The target is Fe2+ transport system protein A from Rhodospirillales.

Target sequence: MIDDCNDCCGDTKNDKTLADLKAGEQSTIICISGDDSLKRRLSSMGVVKGTQISLDRKAPLGDPRAYELMGYKLSLRQAEAKQIVIEG

Starting nanobody, numbered sequentially along the chain: QVQLQESGGGLVQAGGSLRLSCAASGRTDGIDTMGWFRQAPGKEREFVAAVKIRNGKTYNADSVKGRFTISRDNAKNTVSLQMNSLKPEDTAVYYCAAIVYDEETGEYEAYWGQGTQVTVSS

Here is the predicted structure of the unmutated complex.
Amino acid sequence: MIDDCNDCCGDTKNDKTLADLKAGEQSTIICISGDDSLKRRLSSMGVVKGTQISLDRKAPLGDPRAYELMGYKLSLRQAEAKQIVIEG
Amino acid sequence: QVQLQESGGGLVQAGGSLRLSCAASGRTDGIDTMGWFRQAPGKEREFVAAVKIRNGKTYNADSVKGRFTISRDNAKNTVSLQMNSLKPEDTAVYYCAAIVYDEETGEYEAYWGQGTQVTVSS
Repeated sequence: MIDDCNDCCGDTKNDKTLADLKAGEQSTIICISGDDSLKRRLSSMGVVKGTQISLDRKAPLGDPRAYELMGYKLSLRQAEAKQIVIEG
Repeated sequence: QVQLQESGGGLVQAGGSLRLSCAASGRTDGIDTMGWFRQAPGKEREFVAAVKIRNGKTYNADSVKGRFTISRDNAKNTVSLQMNSLKPEDTAVYYCAAIVYDEETGEYEAYWGQGTQVTVSS
């Protein structure tokens, strides 16, 4: 494999992020593109590679937004959500 | 406060099996979800499996689907991870997590165990 970085978040400008998730959609987290401080904080809440995450169909628009993962709800600022890369 | 204690890790040959266990203690009546995460050296922590305590619904990462099974024990405050068909790529520290609803703040908090090492040799 020419590039073997399986969970690399390097050049992710065109990737879908959690901020792009629409009400009623579900996706899987691929990586976190933010700095180490953000990664540690999100990891402590289970926001890591492989976690399925969704936005309720009736979720209100705004900032922060309540996402659902592993059966519980987590409010994330949209600035944080933009750094959470998800499957497209 | 919730304290989590993992057990059952160890060294196993590829193709083998291990069963991890996690016991929760302290103020456990608010636990909503318990699960397992793992972290290999030089890599970021990743999700493995979780179970919602009230209804038993399970969530599994694609990488372990069909090989790992999470279950809750009779005590409700204990979850187990049956790991079958282990591969060297499963080598990691496995962490138990509990997601607890805090009625005072109206928010969820995560509690983590100290981790248990699983090493799969070829």

All the structures and changes in binding described here came from computation, and none was measured.

The first round tried A50M, in the nanobody's CDR2, and gave a far poorer predicted binder. The small alanine had rested against M70, a methionine in one of the target's loops. With the longer side chain, the complex could not be modelled reliably. A likely reading is that the target's methionine already filled this space and left little room for another.

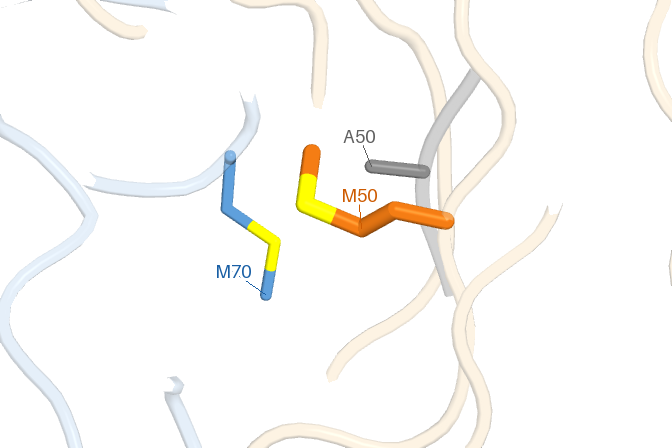
A50M beside the target's M70, with the old side chain in gray, the new one in orange and target residues in blue. Only one of the repeated predictions is pictured each time, with dashes for its possible hydrogen bonds; only those that persist from model to model count as bonds in the text.

Round 2 moved to CDR3 with Y108M, a poorer predicted binder than the starting design. The tyrosine had lain against Y72, on a strand of the target, and the mutant yielded no dependable binding geometry. Methionine is hydrophobic but flexible, and it may be a weak substitute for a broad, rigid ring next to another aromatic residue.

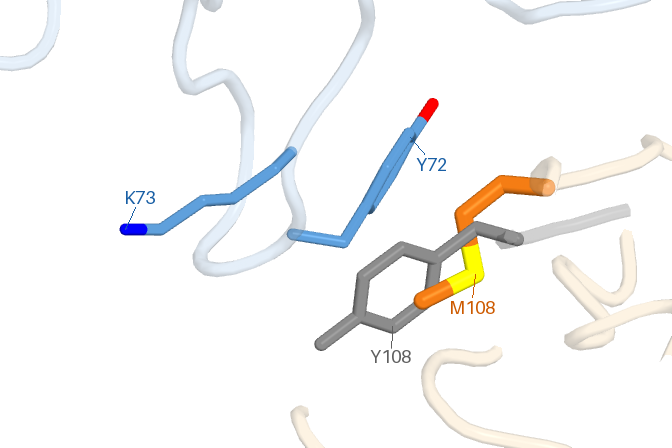
Y108M with the target's Y72 and K73.

Y59L, in CDR2, also made a poorer predicted binder. The tyrosine had been in contact with the target's M70, whereas leucine met the target's Q52 instead. The nanobody's I99 picked up a contact with M70, but that apparently did not make up for losing the ring's reach.

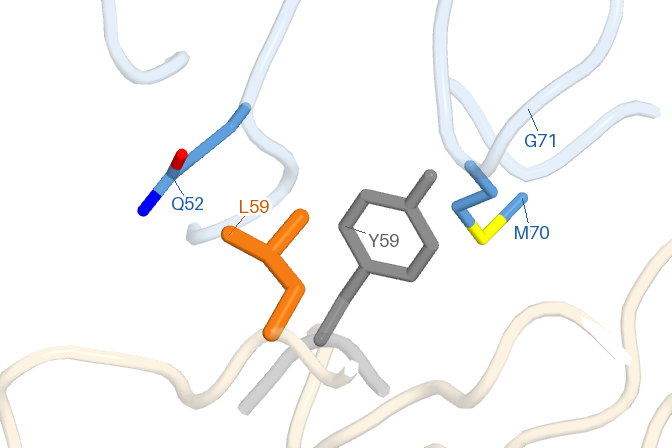
Y59L with the target's Q52, M70 and G71.

Round 4 brought A110P, in CDR3. It was a better predicted binder and became the working design. Alanine had only grazed S44 and M45, which lie in a target helix, while proline sat snugly against both. Its ring adds nonpolar surface and restricts the backbone, so it may have filled a small gap while steadying the loop.

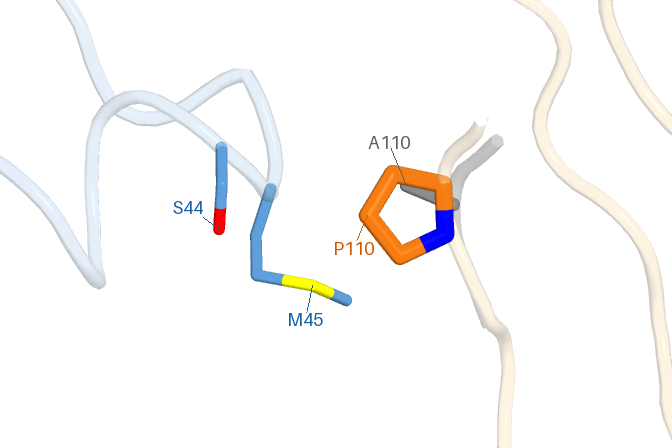
A110P with the target's S44 and M45.

Next came T33S, in CDR1, a far poorer predicted binder than the working design. Threonine had hydrogen-bonded to the backbone of the target's M70 and also nestled against that residue. No trustworthy pose emerged for the serine version. Serine keeps the hydroxyl and lacks only a methyl group, which suggests that the bulk or branched shape of threonine mattered.

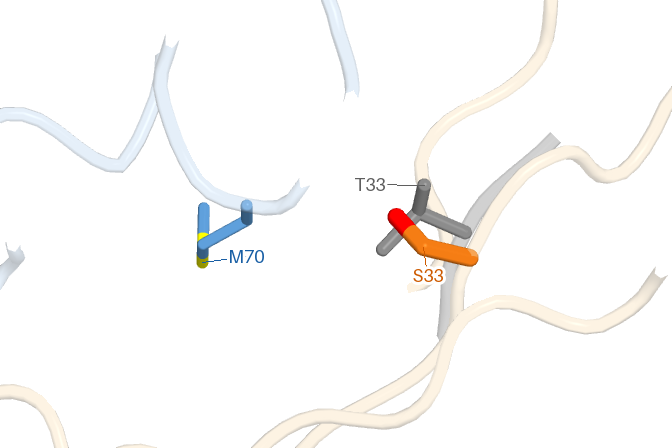
T33S beside the target's M70.

One position earlier, D32E produced a far better predicted binder and joined A110P in the working design. Glutamate keeps the negative charge and is one carbon longer, and both residues merely brushed the target's G71 and Y72. Elsewhere, a backbone hydrogen bond appeared between the nanobody's N60 and the target's Q52. These contacts do not readily explain so large a gain.

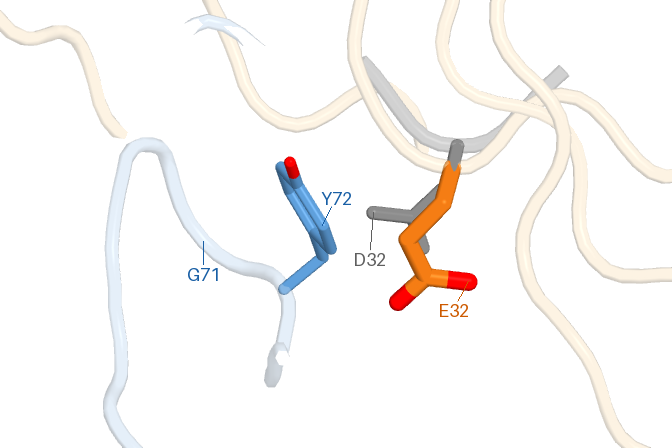
D32E with the target's G71 and Y72.

In round 7, Y59T gave a far poorer predicted binder. In the working design, Y59 now lay against the target's M70 and G71 and hydrogen-bonded to the G71 backbone. The short threonine only skimmed the target's Q52.

The losses spread along this part of the nanobody: A50 left M70, K52 lost its hydrogen bond to G71, and N60 lost its bond to Q52. Although I99 gained a contact with M70, the pattern suggests that the tyrosine helped hold CDR2 in place.

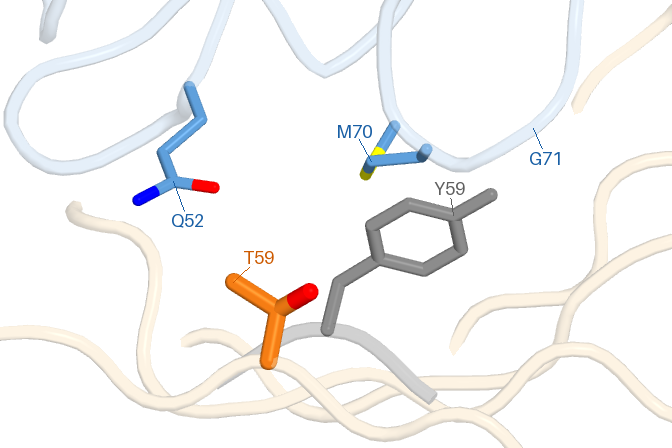
Y59T with the target's Q52, M70 and G71.

T33G was likewise a far poorer predicted binder. With no side chain, position 33 gave up both its hydrogen bond and its close fit with the target's M70, and kept no consistent contact. The nanobody's Y59 drew away from G71, and the bond from N60 to Q52 disappeared. New contacts from the nanobody's E44 to the target's K39, and from Y108 to the target's K73, hint at a shifted fit that did not compensate.

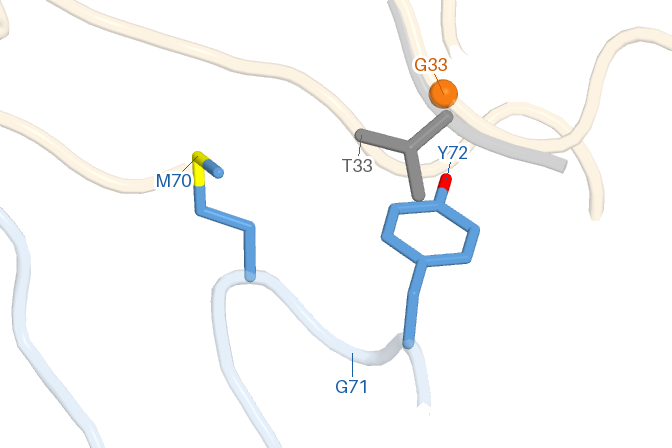
T33G with the target's M70, G71 and Y72.

Round 9 tested Y59Q, and the result was a far poorer predicted binder. Glutamine can form hydrogen bonds, but it made only glancing contact with the target's Q52 and M70 and did not reproduce tyrosine's bond to G71. As with threonine, the nanobody's A50, K52 and N60 lost interactions, while its E44 moved up against the target's K39. The site seems to suit a ring with a polar tip, which none of the substitutes offered.

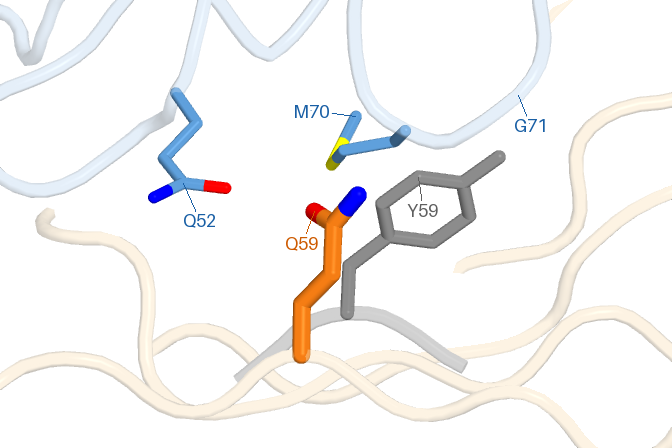
Y59Q with the target's Q52, M70 and G71.

With I99P, in CDR3, the nanobody became a far poorer predicted binder. Proline still touched the target's Y72, as isoleucine had. The differences lay in CDR2, where K52 and Y59 both lost their hydrogen bonds to the target's G71 backbone and Y59 no longer leaned on that residue. Proline's backbone constraint may have altered how the nanobody sat, with effects well beyond the mutation.

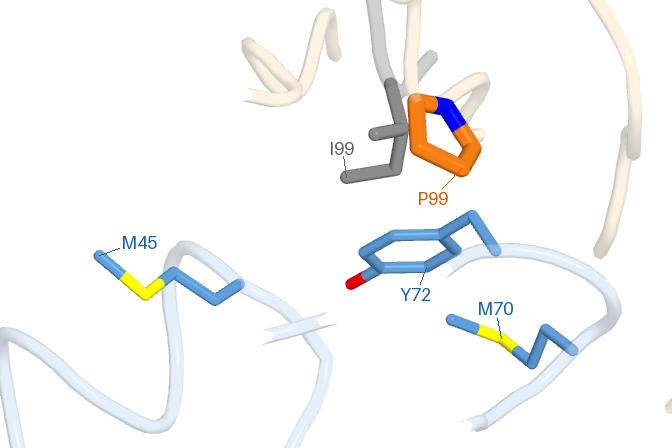
I99P with the target's M45, M70 and Y72.

Round 11 replaced the proline already in the working design, and P110Q proved a far poorer predicted binder. P110 had fitted against the target's S44 and M45, but the glutamine variant could not be placed on the target with any certainty. A longer, polar, flexible side chain probably suits this spot less well than a compact nonpolar ring, so proline stayed.

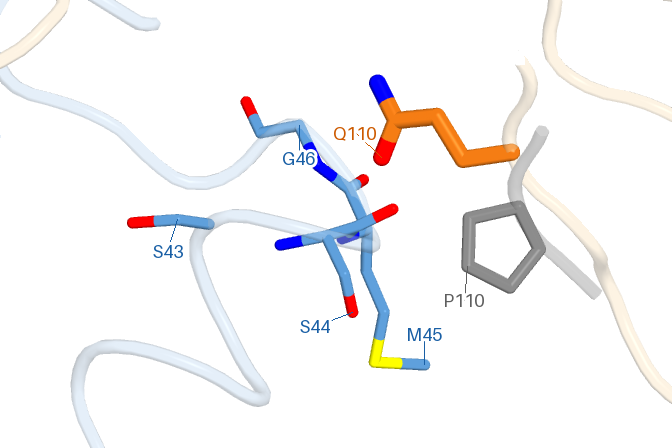
P110Q with the target's S43, S44, M45 and G46.

A50V, too, came out as a far poorer predicted binder. Alanine's contact with the target's M70 gave way to a complex too uncertain to interpret. Valine adds just two carbons, though it branches close to the backbone. Together with the methionine result, this points to a tight space where extra hydrophobic bulk is unwelcome.

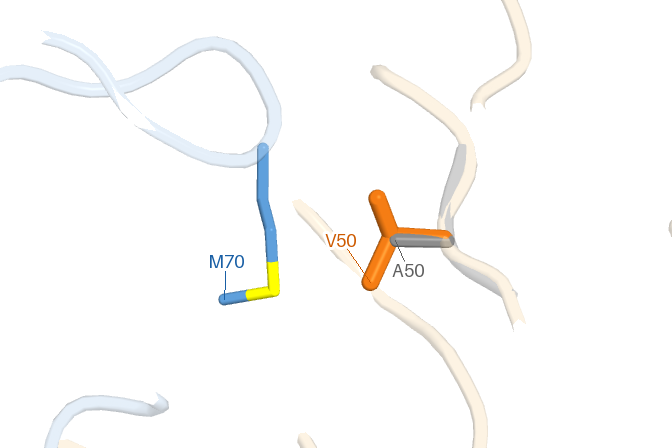
A50V laid onto the earlier design's pose, beside the target's M70.

In round 13, I99L yielded a far poorer predicted binder. Isoleucine had rested on the target's Y72, and the leucine version had no reliable modelled arrangement. The two residues are isomers that differ in where the side chain branches, so shape may count for more here than hydrophobicity alone. The contacts cannot show why the penalty was so large.

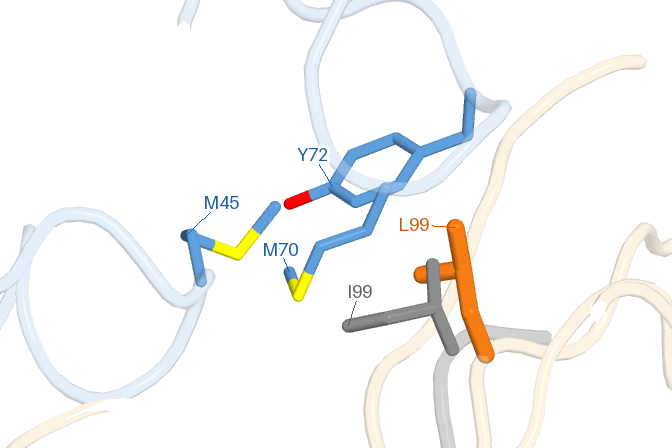
I99L with the target's M45, M70 and Y72.

At the same position, I99Y made a better predicted binder and was carried forward alongside D32E and A110P. Tyrosine kept the contact with the target's Y72, extended it to M45 and M70, and hydrogen-bonded to the backbone of the target's S44 and G46.

It thus bridged the target's helix and the region around M70. The gain plausibly came from pairing a ring that covers nonpolar side chains with a hydroxyl that reaches backbone atoms, a combination unavailable to isoleucine, leucine or proline.

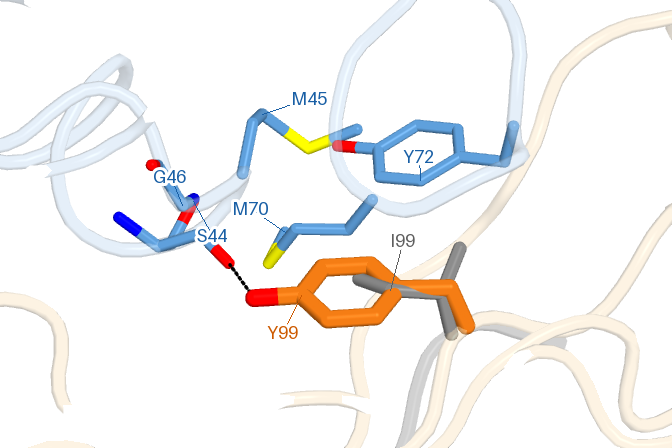
I99Y with the target's S44, M45, G46, M70 and Y72.

Round 15 introduced T33D, a far poorer predicted binder than the new working design. Threonine's hydrogen bond and close contact with the target's M70 were replaced by no credible pose at all. Aspartate lacks the methyl group and would bring a negative charge up to a largely nonpolar patch, and either could account for the drop.

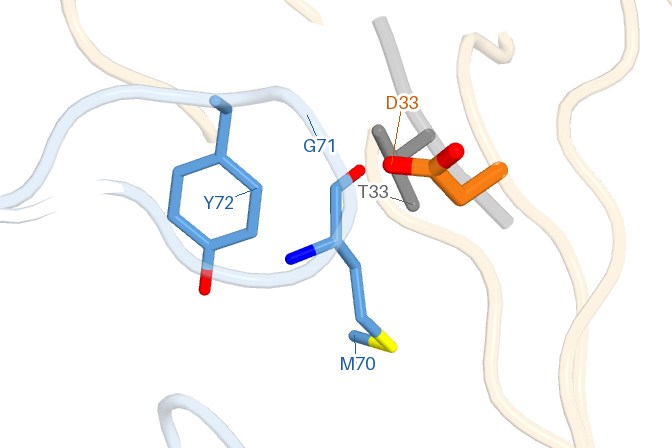
T33D with the target's M70, G71 and Y72.

Y108E also left the nanobody a far poorer predicted binder. Glutamate remained against the target's Y72, but the nanobody's T33 and framework residue F37 lost their close contact with M70, and its E46 parted from the target's K49. The only addition was the nanobody's W112 meeting the target's G46. Swapping the ring for an acid appears to have loosened the wider interface, even though the local contact survived.

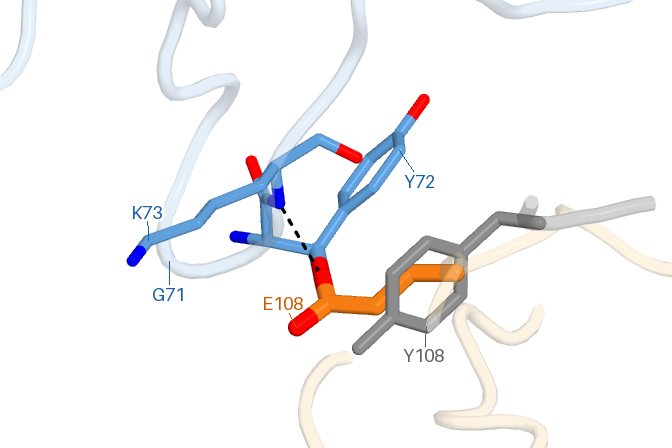
Y108E with the target's G71, Y72 and K73.

In round 17, T33I was about as good a predicted binder as the working design, which kept its threonine. Isoleucine gave up the hydrogen bond and contact with the target's M70 and settled against Y72 instead. The nanobody's Y59 lost its bond to G71, while its E44 gained a contact with the target's C8.

Threonine and isoleucine both branch at the first side-chain carbon, unlike serine, glycine and aspartate. That shared shape may matter more than the hydroxyl, although the new contacts could also have offset the lost ones.

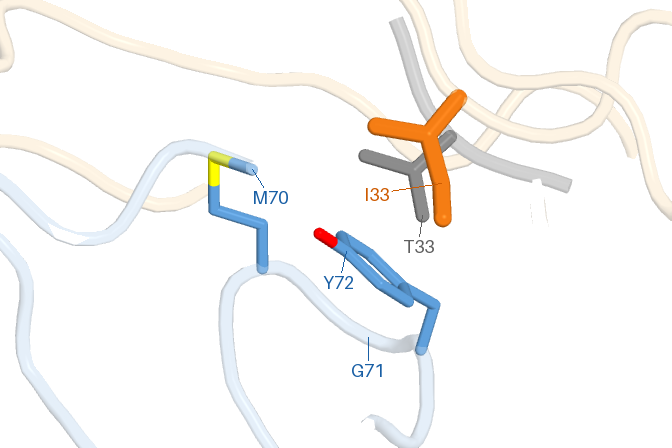
T33I with the target's M70, G71 and Y72.

Y108R resulted in a poorer predicted binder. Arginine lay against the target's Y72 just as tyrosine had, so the contacts alone do not explain the decline. With methionine, glutamate and arginine all falling short, the simplest inference is that this position prefers an aromatic ring to a flexible chain of any charge.

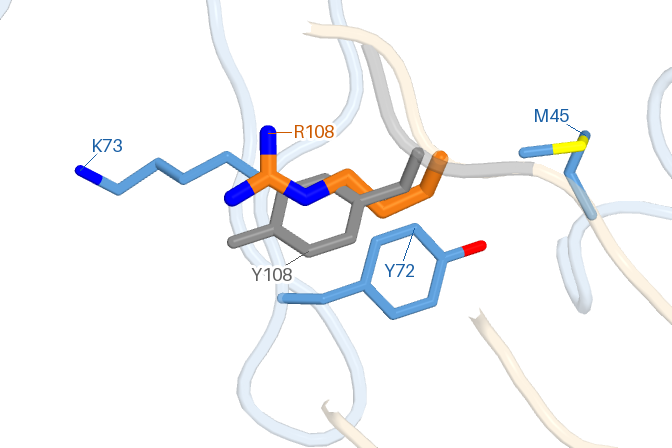
Y108R with the target's M45, Y72 and K73.

K52S, in CDR2, gave an essentially unchanged predicted binder and was not adopted. Lysine had touched the target's G71 and hydrogen-bonded to its backbone, while serine made no lasting contact. The bond evidently added little overall, perhaps because pinning down a long, flexible, well-solvated side chain costs about as much as the bond returns.

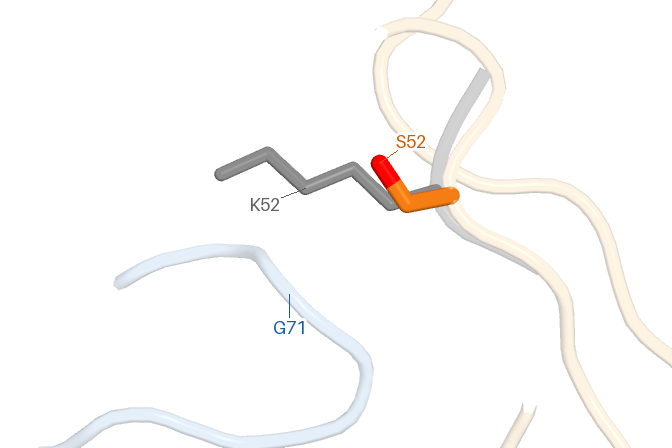
K52S beside the target's G71.

The best design overall was the one reached in round 14, carrying D32E/I99Y/A110P. It was a far better predicted binder than the starting nanobody, and its interface was modelled with confidence.

Final sequence: QVQLQESGGGLVQAGGSLRLSCAASGRTDGIETMGWFRQAPGKEREFVAAVKIRNGKTYNADSVKGRFTISRDNAKNTVSLQMNSLKPEDTAVYYCAAYVYDEETGEYEPYWGQGTQVTVSS

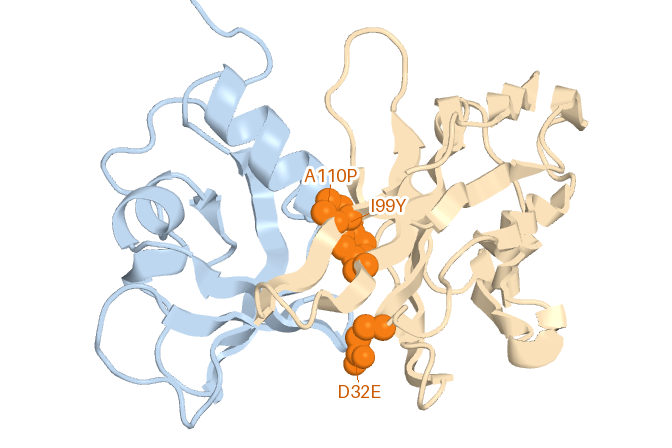
The whole final complex, with the target in pale blue, the nanobody in pale orange and the side chains that differ from the start as orange spheres.

The predictions favor a binder that surrounds the target's M70 and also covers Y72 and the helix at S44 and M45. In this nanobody, T33, F37, F47, A50, Y59 and Y99 enclosed M70. Position 50 did best with tiny alanine, and position 33 with a branched threonine or isoleucine. Tyrosine was preferred at 59 and 99, where it combined nonpolar contact with hydrogen bonds to the target's backbone, and at 108, beside the target's Y72. Compact proline suited position 110. Glutamate was strongly favored over aspartate at 32, for reasons that remained unclear, while the lysine at 52 appeared dispensable.

The nanobody's framework supplied the rest of the modelled interface. F37 also met the target's G46 and V48, and F47 formed a backbone-to-backbone hydrogen bond with the target's K49 while lying against G50 and T51. The nanobody's E46 touched K49, its E44 made a salt bridge with the target's K39, and its W112 hydrogen-bonded to the backbone of the target's S44. None of these was mutated, so their individual importance is untested.

The predictions argue against enlarging position 50, shrinking 33 or making it acidic, replacing the rings at 59 and 108 with non-aromatic side chains, and putting leucine or proline at 99 or glutamine at 110. Above all, they favor side chains closely matched in shape to the patch around the target's M70 and Y72, where even one missing methyl group was enough to give a far poorer predicted binder.